User: What does a nanobody need to hold a surface that is greasy and aromatic in one place, polar in another, and has a strand offering its backbone for pairing? The target is the Streptomyces killer toxin-like beta/gamma crystallin domain-containing protein, and I have a starting binder to improve by trying swaps one after another.

Target sequence: MNQRAKRVVLSTLTTVVAAASLTLATTTQASAIDKVPCSSGEFLQIDIHPTHGPTQPLCYANAGTLEFARGWWITKISTGNNRVQWHGDGRWQPDTPINKWTVFTWPNHPGGVSVTGIRIL

Starting binder sequence: QVQLQESGGGLVQPGGSLRLSCSASGSISSILLAGWYRQALGKQRELVANINDNGYTYYIDSVKGRFTISRDNAKNMVYLQMNSLKPEDTAVYFCNAHIASPYGGEPTPQYWGQGTQVTVSS

In silico complex, binder last:
Amino acid sequence: MNQRAKRVVLSTLTTVVAAASLTLATTTQASAIDKVPCSSGEFLQIDIHPTHGPTQPLCYANAGTLEFARGWWITKISTGNNRVQWHGDGRWQPDTPINKWTVFTWPNHPGGVSVTGIRIL
Amino acid sequence: QVQLQESGGGLVQPGGSLRLSCSASGSISSILLAGWYRQALGKQRELVANINDNGYTYYIDSVKGRFTISRDNAKNMVYLQMNSLKPEDTAVYFCNAHIASPYGGEPTPQYWGQGTQVTVSS
Repeated sequence: MNQRAKRVVLSTLTTVVAAASLTLATTTQASAIDKVPCSSGEFLQIDIHPTHGPTQPLCYANAGTLEFARGWWITKISTGNNRVQWHGDGRWQPDTPINKWTVFTWPNHPGGVSVTGIRIL
Repeated sequence: QVQLQESGGGLVQPGGSLRLSCSASGSISSILLAGWYRQALGKQRELVANINDNGYTYYIDSVKGRFTISRDNAKNMVYLQMNSLKPEDTAVYFCNAHIASPYGGEPTPQYWGQGTQVTVSS
């Protein structure tokens, strides 16, 4: 009797914990880097486009993480005065962050690479 | 290949001015980031100023308002106008450029000039 009730409660708690875990994961990922106008070479600049859309520059300042849904492609990273990683292929890369004042491009991939996150360290 | 060559260094009195030039030659596709670094005797090389392919600039605090970086894309030239020079500006100044390559490498290749001496004597 109590074993069935405990299993139902554990199943409900597991569902609530899973939902709470997803909520905690989303609430612990602050919109942590600041989006800024592309007005200074010191900012992180990414050239990014949606699938089937035009490339646009976006600029960021200050340490933090920004995550995207799938369907975004990055063609250039200009780090400015920041150390940077990007998320693609299921991982943050490169392991050693891209140094300040570095330009990353993908000449063999003119449409860029799939990106799901950018991080200033 | 790509070669960078600086010119315009020399000896100047405090408060004086110099204009450094950097010429990029060889197989130049696009200069994505160009800048000036300096190295004083016994010190590490430090960034002074840079300019990206959108024309946005950055200056270290000690030169801001006195130095101006510019570029001429048609001539593959990068300039540093140095005004109100101080003895602490004495260093070898190096040109640096990040130039696009059609042949891969995720970091864009970068190149350095040989350096030009700037001496501000009090």

Reply: The difficulty is serving all three at once. Everything here, structures and binding effects alike, is a computed estimate that only experiments could confirm. Binder residues are numbered straight along the chain, not by an antibody scheme.

In the starting model, the binder's CDR1 leucines, Leu32 and Leu33, cover the target's Val103, and Leu33 also reaches Trp101. From CDR2, Asp53 forms a salt bridge with the target's Lys76, while Tyr56, Thr57 and Tyr58 face the loop from Cys38 to Glu42. In CDR3, Glu106 and Thr108 pair backbone to backbone with the target's Thr105 and Val103.

User: Start with CDR2, at the binder's Tyr58. Estimate whether Y58N improves, impairs or maintains binding. It trades an aromatic ring for a small polar amide.

Reply: It likely impairs binding, so the starting design remains the best design so far. Tyr58 lies against the target's Glu42 and Trp101. Asn58 still touches both, and Gly41 as well, so contact isn't lost outright. A probable reason is that a small amide is a poorer partner for tryptophan than an aromatic ring.

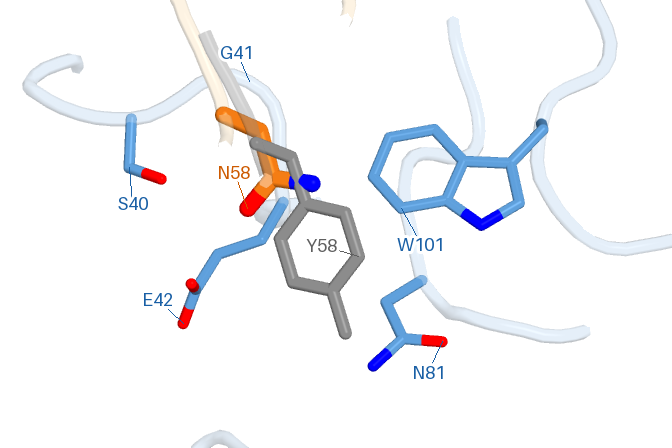
Close-up of Y58N, with the old side chain in gray, the new one in orange and the target's residues, including Gly41, Glu42 and Trp101, in blue. Dashes in these pictures mark polar contacts in a single prediction; the discussion ignores those that don't recur across predictions.

User: Hey, Y58T+G105K: good idea or bad idea for binding? The first puts a small side chain at the same CDR2 position, and the second gives a CDR3 glycine a long, positively charged one.

Reply: Bad idea; predicted binding drops a long way, and the candidate is set aside. Tyr58 had its contacts with Glu42 and Trp101, while the binder's Gly105 only grazed the target's Thr105 and Pro107. With both swaps in, the model can't place either new side chain reliably. Losing the ring at 58 may well contribute, but the two changes came together, so the blame can't be divided.

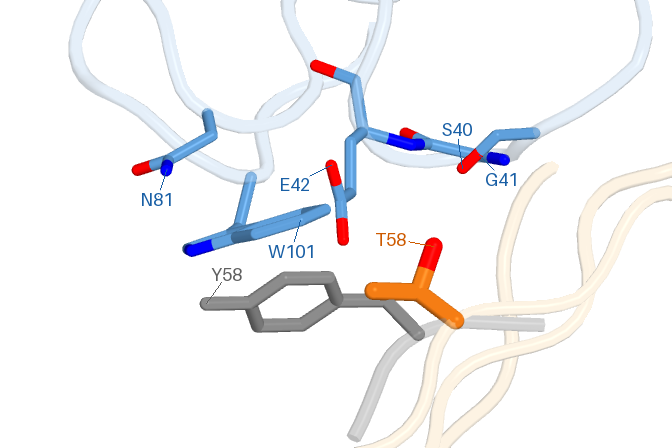
Close-up of Y58T beside the target's Gly41, Glu42 and Trp101.

User: Now the end of CDR3, where Thr108 runs alongside the target's strand. Is T108Y likely to be harmful to binding?

Reply: Yes, likely very harmful, and the starting design stays in front. Thr108 does three things at the target's Val103: it pairs backbone to backbone, its side chain hydrogen-bonds to the valine's backbone, and it rests against the valine itself. Tyr108 has no dependable position in the model. The likeliest reason is size, since tyrosine is far bulkier than the threonine that fitted there.

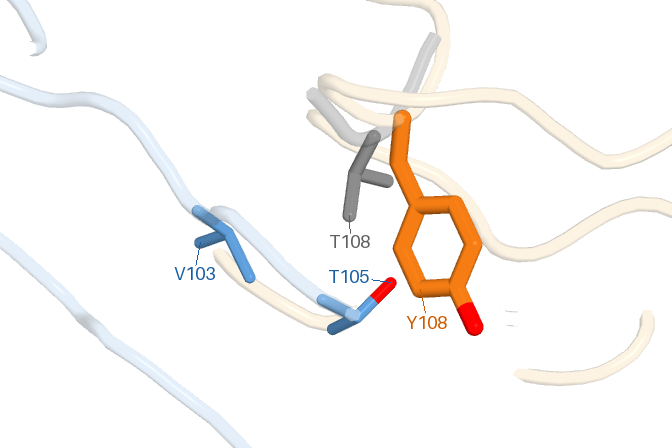
Close-up of T108Y beside the target's Val103 and Thr105.

User: Histidine is smaller than tyrosine and can still hydrogen-bond. Can T108H be regarded as beneficial for engagement of the target?

Reply: No, it is predicted to be detrimental, though less drastically than tyrosine, and it isn't kept. His108 preserves the backbone pairing with Val103 and the contact with that residue. It also gains a contact and a hydrogen bond with the target's Thr105. What disappears is the side chain's hydrogen bond to the backbone of Val103. The new bond apparently doesn't make up for that loss and the larger ring.

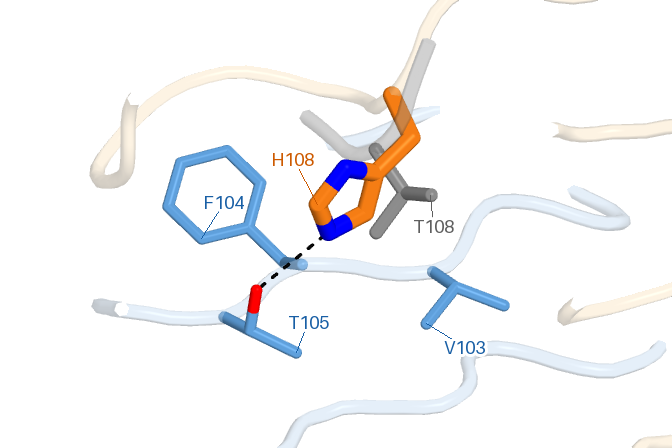
Close-up of T108H beside the target's Val103, Phe104 and Thr105.

User: Back to position 58. Would you expect Y58F to help this binder engage the target? It keeps the ring and removes only the hydroxyl.

Reply: No, engagement seems unaffected, so there is no reason to carry it forward. Phe58 sits against Glu42 and Trp101 just as Tyr58 does. The inference is that the ring matters here and the hydroxyl adds little, which fits the poorer prediction for asparagine.

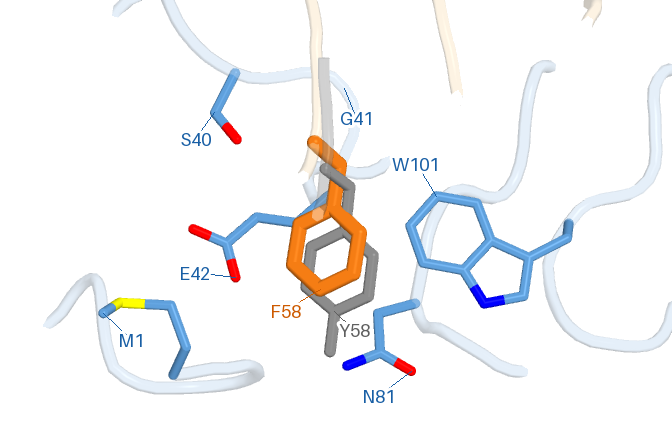
Close-up of Y58F beside the target's Glu42 and Trp101.

User: How would P102Y change the binder's engagement with the target? Pro102 is in CDR3, near the target's Pro107 and Asn108.

Reply: It is expected to weaken engagement, so proline stays. Pro102 makes only light contact with those two target residues, and Tyr102 makes no lasting contact with the target at all. The larger ring seems to find no surface to use here, so its extra size buys nothing.

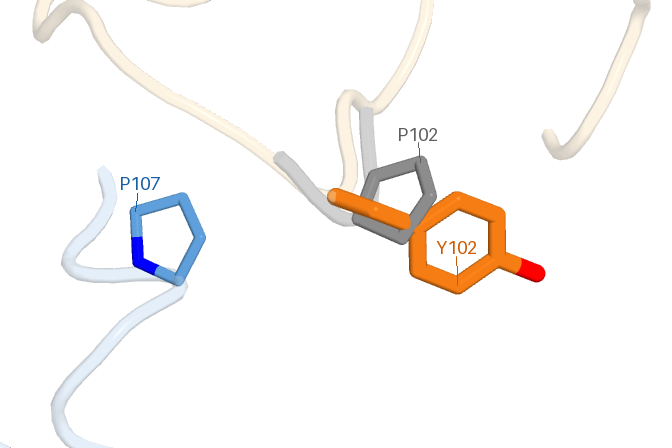
Close-up of P102Y beside the target's Pro107.

User: Next, CDR1. Estimate whether L33V improves, impairs or maintains binding. Both side chains are hydrophobic, and valine is a little shorter.

Reply: It likely impairs binding, and severely, so the starting design is still the best design so far. Leu33 lies against the target's Trp101 and Val103. Val33 can't be placed with confidence. Valine's smaller side chain may fill this greasy spot less well, though that alone hardly accounts for so large a loss.

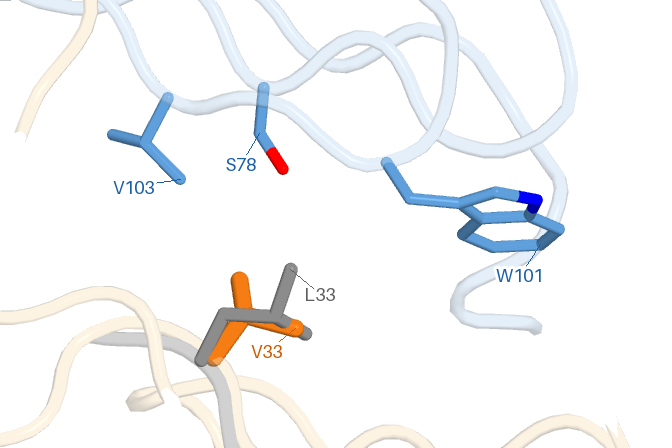
Close-up of L33V beside the target's Trp101 and Val103.

User: Hey, Y56T: good idea or bad idea for binding? This one is in CDR2, facing the target's polar loop.

Reply: Good idea; predicted affinity rises, and this candidate becomes the best design so far. The contacts don't explain it. Tyr56 touched Cys38, Ser39 and Ser40, and its side chain hydrogen-bonded to the backbone of Cys38. Thr56 keeps only the contact with Ser40. It may be that a small polar side chain simply suits this loop better than a large ring, but the model doesn't show why.

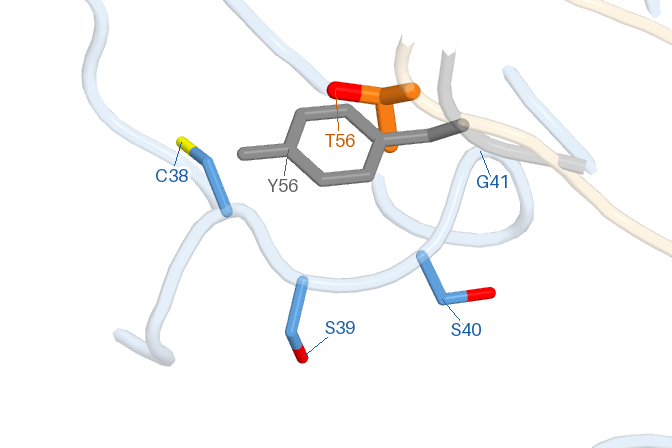
Close-up of Y56T beside the target's Cys38, Ser39 and Ser40.

User: With Thr56 in place, is E106G likely to be harmful to binding? It strips a charged side chain from CDR3.

Reply: No, likely beneficial, and it is carried forward along with Thr56. By this stage Glu106 has only slight contact with the target's Phe104 and Thr105, having lost the firmer hold it had in the starting model. Gly106 pairs backbone to backbone with Thr105. A plausible reason is that a negative charge gains little beside an aromatic residue, so removing it costs little and the backbone pairing remains.

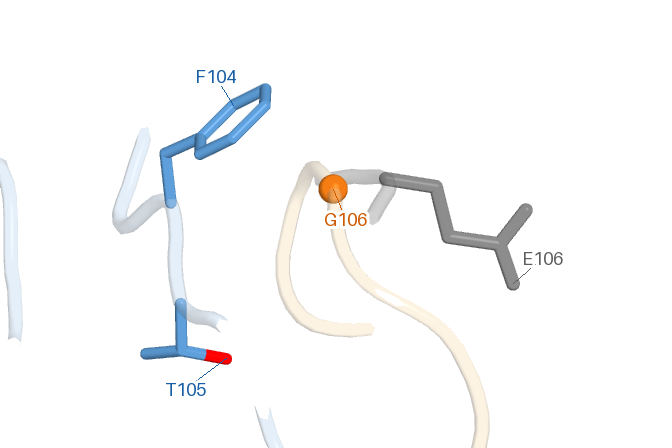
Close-up of E106G beside the target's Phe104 and Thr105.

User: The surroundings have changed, so let me repeat an earlier swap. Can Y58F be regarded as beneficial for engagement of the target now?

Reply: No, it is predicted to be inconsequential again, and Tyr58 stays. Either ring rests against Gly41, Glu42 and Trp101 in the current model. That supports the earlier reading: an aromatic ring is useful here, with or without its hydroxyl.

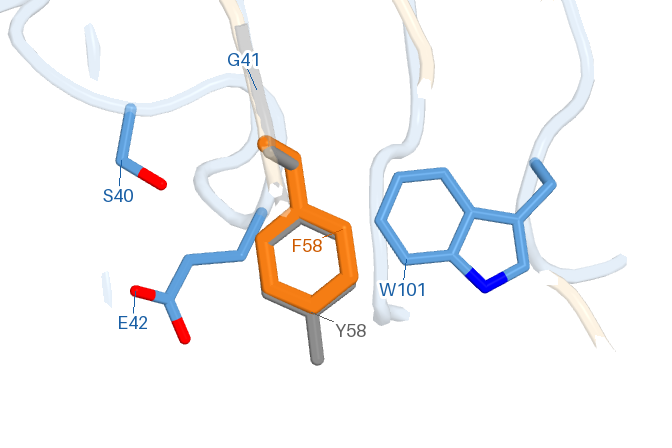
Close-up of Y58F in the updated design, beside the target's Gly41, Glu42 and Trp101.

User: Would you expect L33P to help this binder engage the target? It puts a rigid residue into CDR1.

Reply: No, it should hinder engagement badly, so Leu33 stays. In the current best design, Leu33 rests against the target's Val103. Pro33 has no trustworthy placement. Proline is smaller than leucine and restricts the backbone, and either property could disturb this spot.

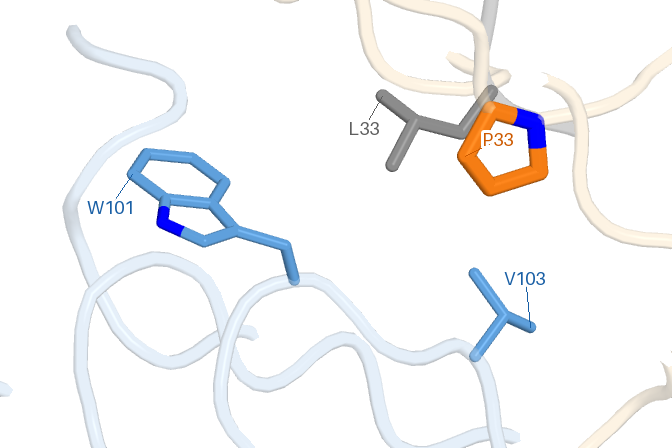
Close-up of L33P beside the target's Trp101 and Val103.

User: How would G106E+T108D change the binder's engagement with the target? That places two acids close together in CDR3.

Reply: It is predicted to weaken engagement greatly, and neither swap is kept. Glu106 loses the backbone pairing with Thr105 and only brushes Phe104. Asp108 keeps its backbone pairing with Val103, but its side chain now hydrogen-bonds to Thr105, including that residue's backbone, and no longer rests against Val103. Glutamate at 106 was already the weaker choice by itself. Aspartate probably adds to the harm by putting a charge next to a hydrophobic valine, though it was never tried alone.

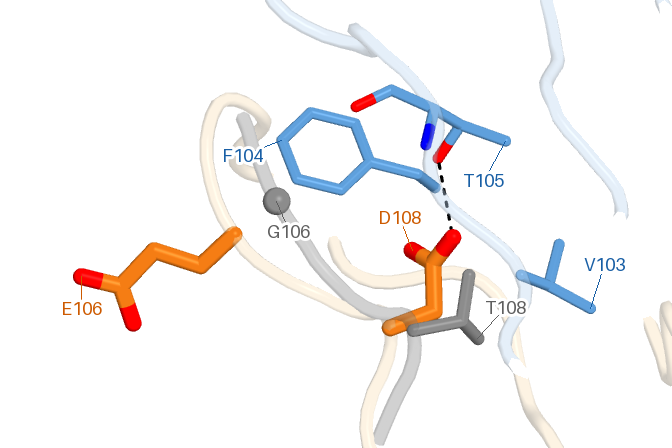
Close-up of G106E+T108D beside the target's Val103, Phe104 and Thr105.

User: Estimate whether T56H+G106F improves, impairs or maintains binding. Both swaps put larger rings where the best design so far has small residues.

Reply: It likely impairs binding, by a wide margin, so Thr56 and Gly106 remain. The contacts point the other way: His56 touches Cys38, Ser39 and Ser40, and Phe106 touches Phe104, Thr105 and Trp106. Phe106 does lose the backbone pairing with Thr105, which may matter, but the pair can't be untangled. More contact is not the same as better predicted binding.

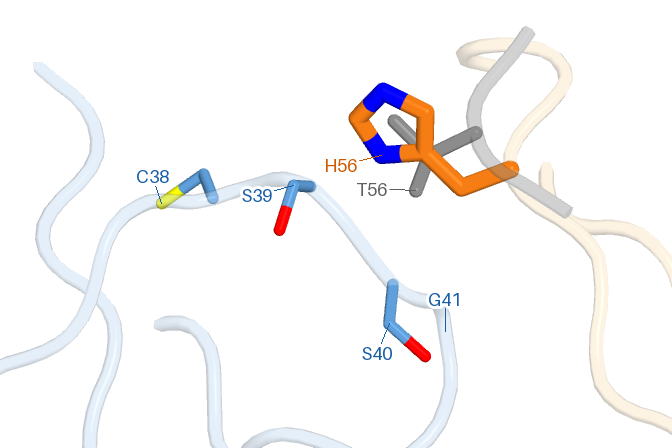
Close-up of T56H beside the target's Cys38, Ser39 and Ser40.

User: Hey, L32N: good idea or bad idea for binding? It gives CDR1 a polar side chain in place of a greasy one.

Reply: Bad idea; predicted binding drops sharply, and Leu32 is retained. Both Leu32 and Asn32 rest against the target's Val103, so the contact partner is the same. The difference is most likely polarity, because an amide gains much less than leucine from lying against valine.

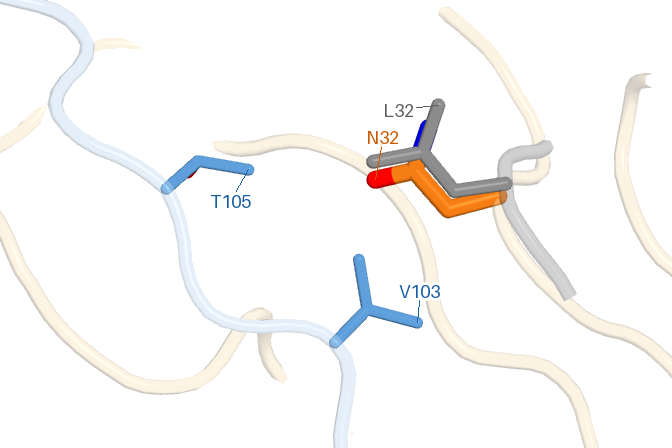
Close-up of L32N beside the target's Val103 and Thr105.

User: Is H98Q+G105P likely to be harmful to binding? Both are in CDR3: one exchanges a ring for a flexible amide, the other a glycine for a proline.

Reply: No, likely beneficial, and the pair goes into the best design so far. His98 had only passing contact with the target's Trp101, Thr102 and Val103, whereas the side chain of Gln98 hydrogen-bonds to the backbones of Trp101 and Val103. The binder's Gly105 had been just as loosely engaged, and Pro105 now rests against Phe104 and Trp106. New polar bonds and new hydrophobic contact could each help, but the swaps were only tried together.

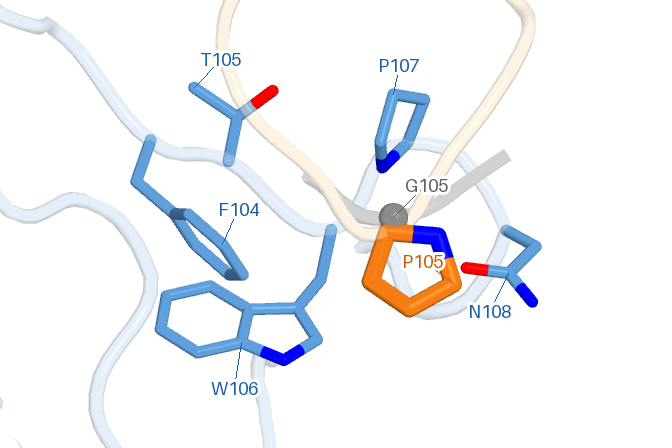
Close-up of G105P beside the target's Phe104, Thr105 and Trp106.

User: Which design is the overall best, then, and how does it compare with the start?

Reply: It is the one carrying Y56T+H98Q+G105P+E106G, and it is predicted to bind far better than the starting design.

Best design sequence: QVQLQESGGGLVQPGGSLRLSCSASGSISSILLAGWYRQALGKQRELVANINDNGTTYYIDSVKGRFTISRDNAKNMVYLQMNSLKPEDTAVYFCNAQIASPYGPGPTPQYWGQGTQVTVSS

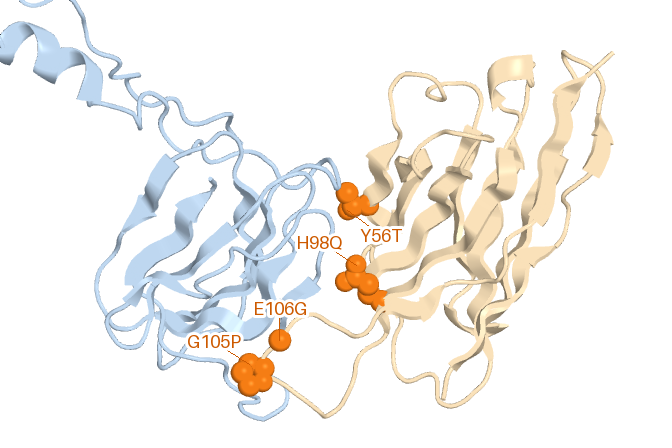
The whole complex, with the target in pale blue, the binder in pale orange and the side chains that differ from the start shown as orange spheres.

User: What does this target want from a binder?

Reply: The predictions favor leucine at 32 and 33, against the target's Val103. Asparagine at 32, and valine or proline at 33, all cost a great deal. At 58 they favor an aromatic ring near Trp101: tyrosine and phenylalanine are equivalent, asparagine is worse, and threonine failed only in company with Lys105.

Along the strand, Thr108 is best left alone. Tyrosine and histidine both lose there, and aspartate lost alongside Glu106. Glycine is favored over glutamate at 106, where it pairs with the backbone of Thr105. Threonine is favored over tyrosine at 56, facing the polar loop. Larger rings at 56 and 106 did badly together, so neither can be judged alone.

Gln98 and Pro105 are favored as a pair, with their shares unknown, and Pro102 is better than tyrosine. The salt bridge from Asp53 to Lys76 and the backbone pairing of Thr57 with Gly41 persist in the final model. Neither was tested, so keeping them is merely sensible. What to avoid is polarity against Val103, bulk at 108, and trusting a longer list of contacts to mean stronger binding.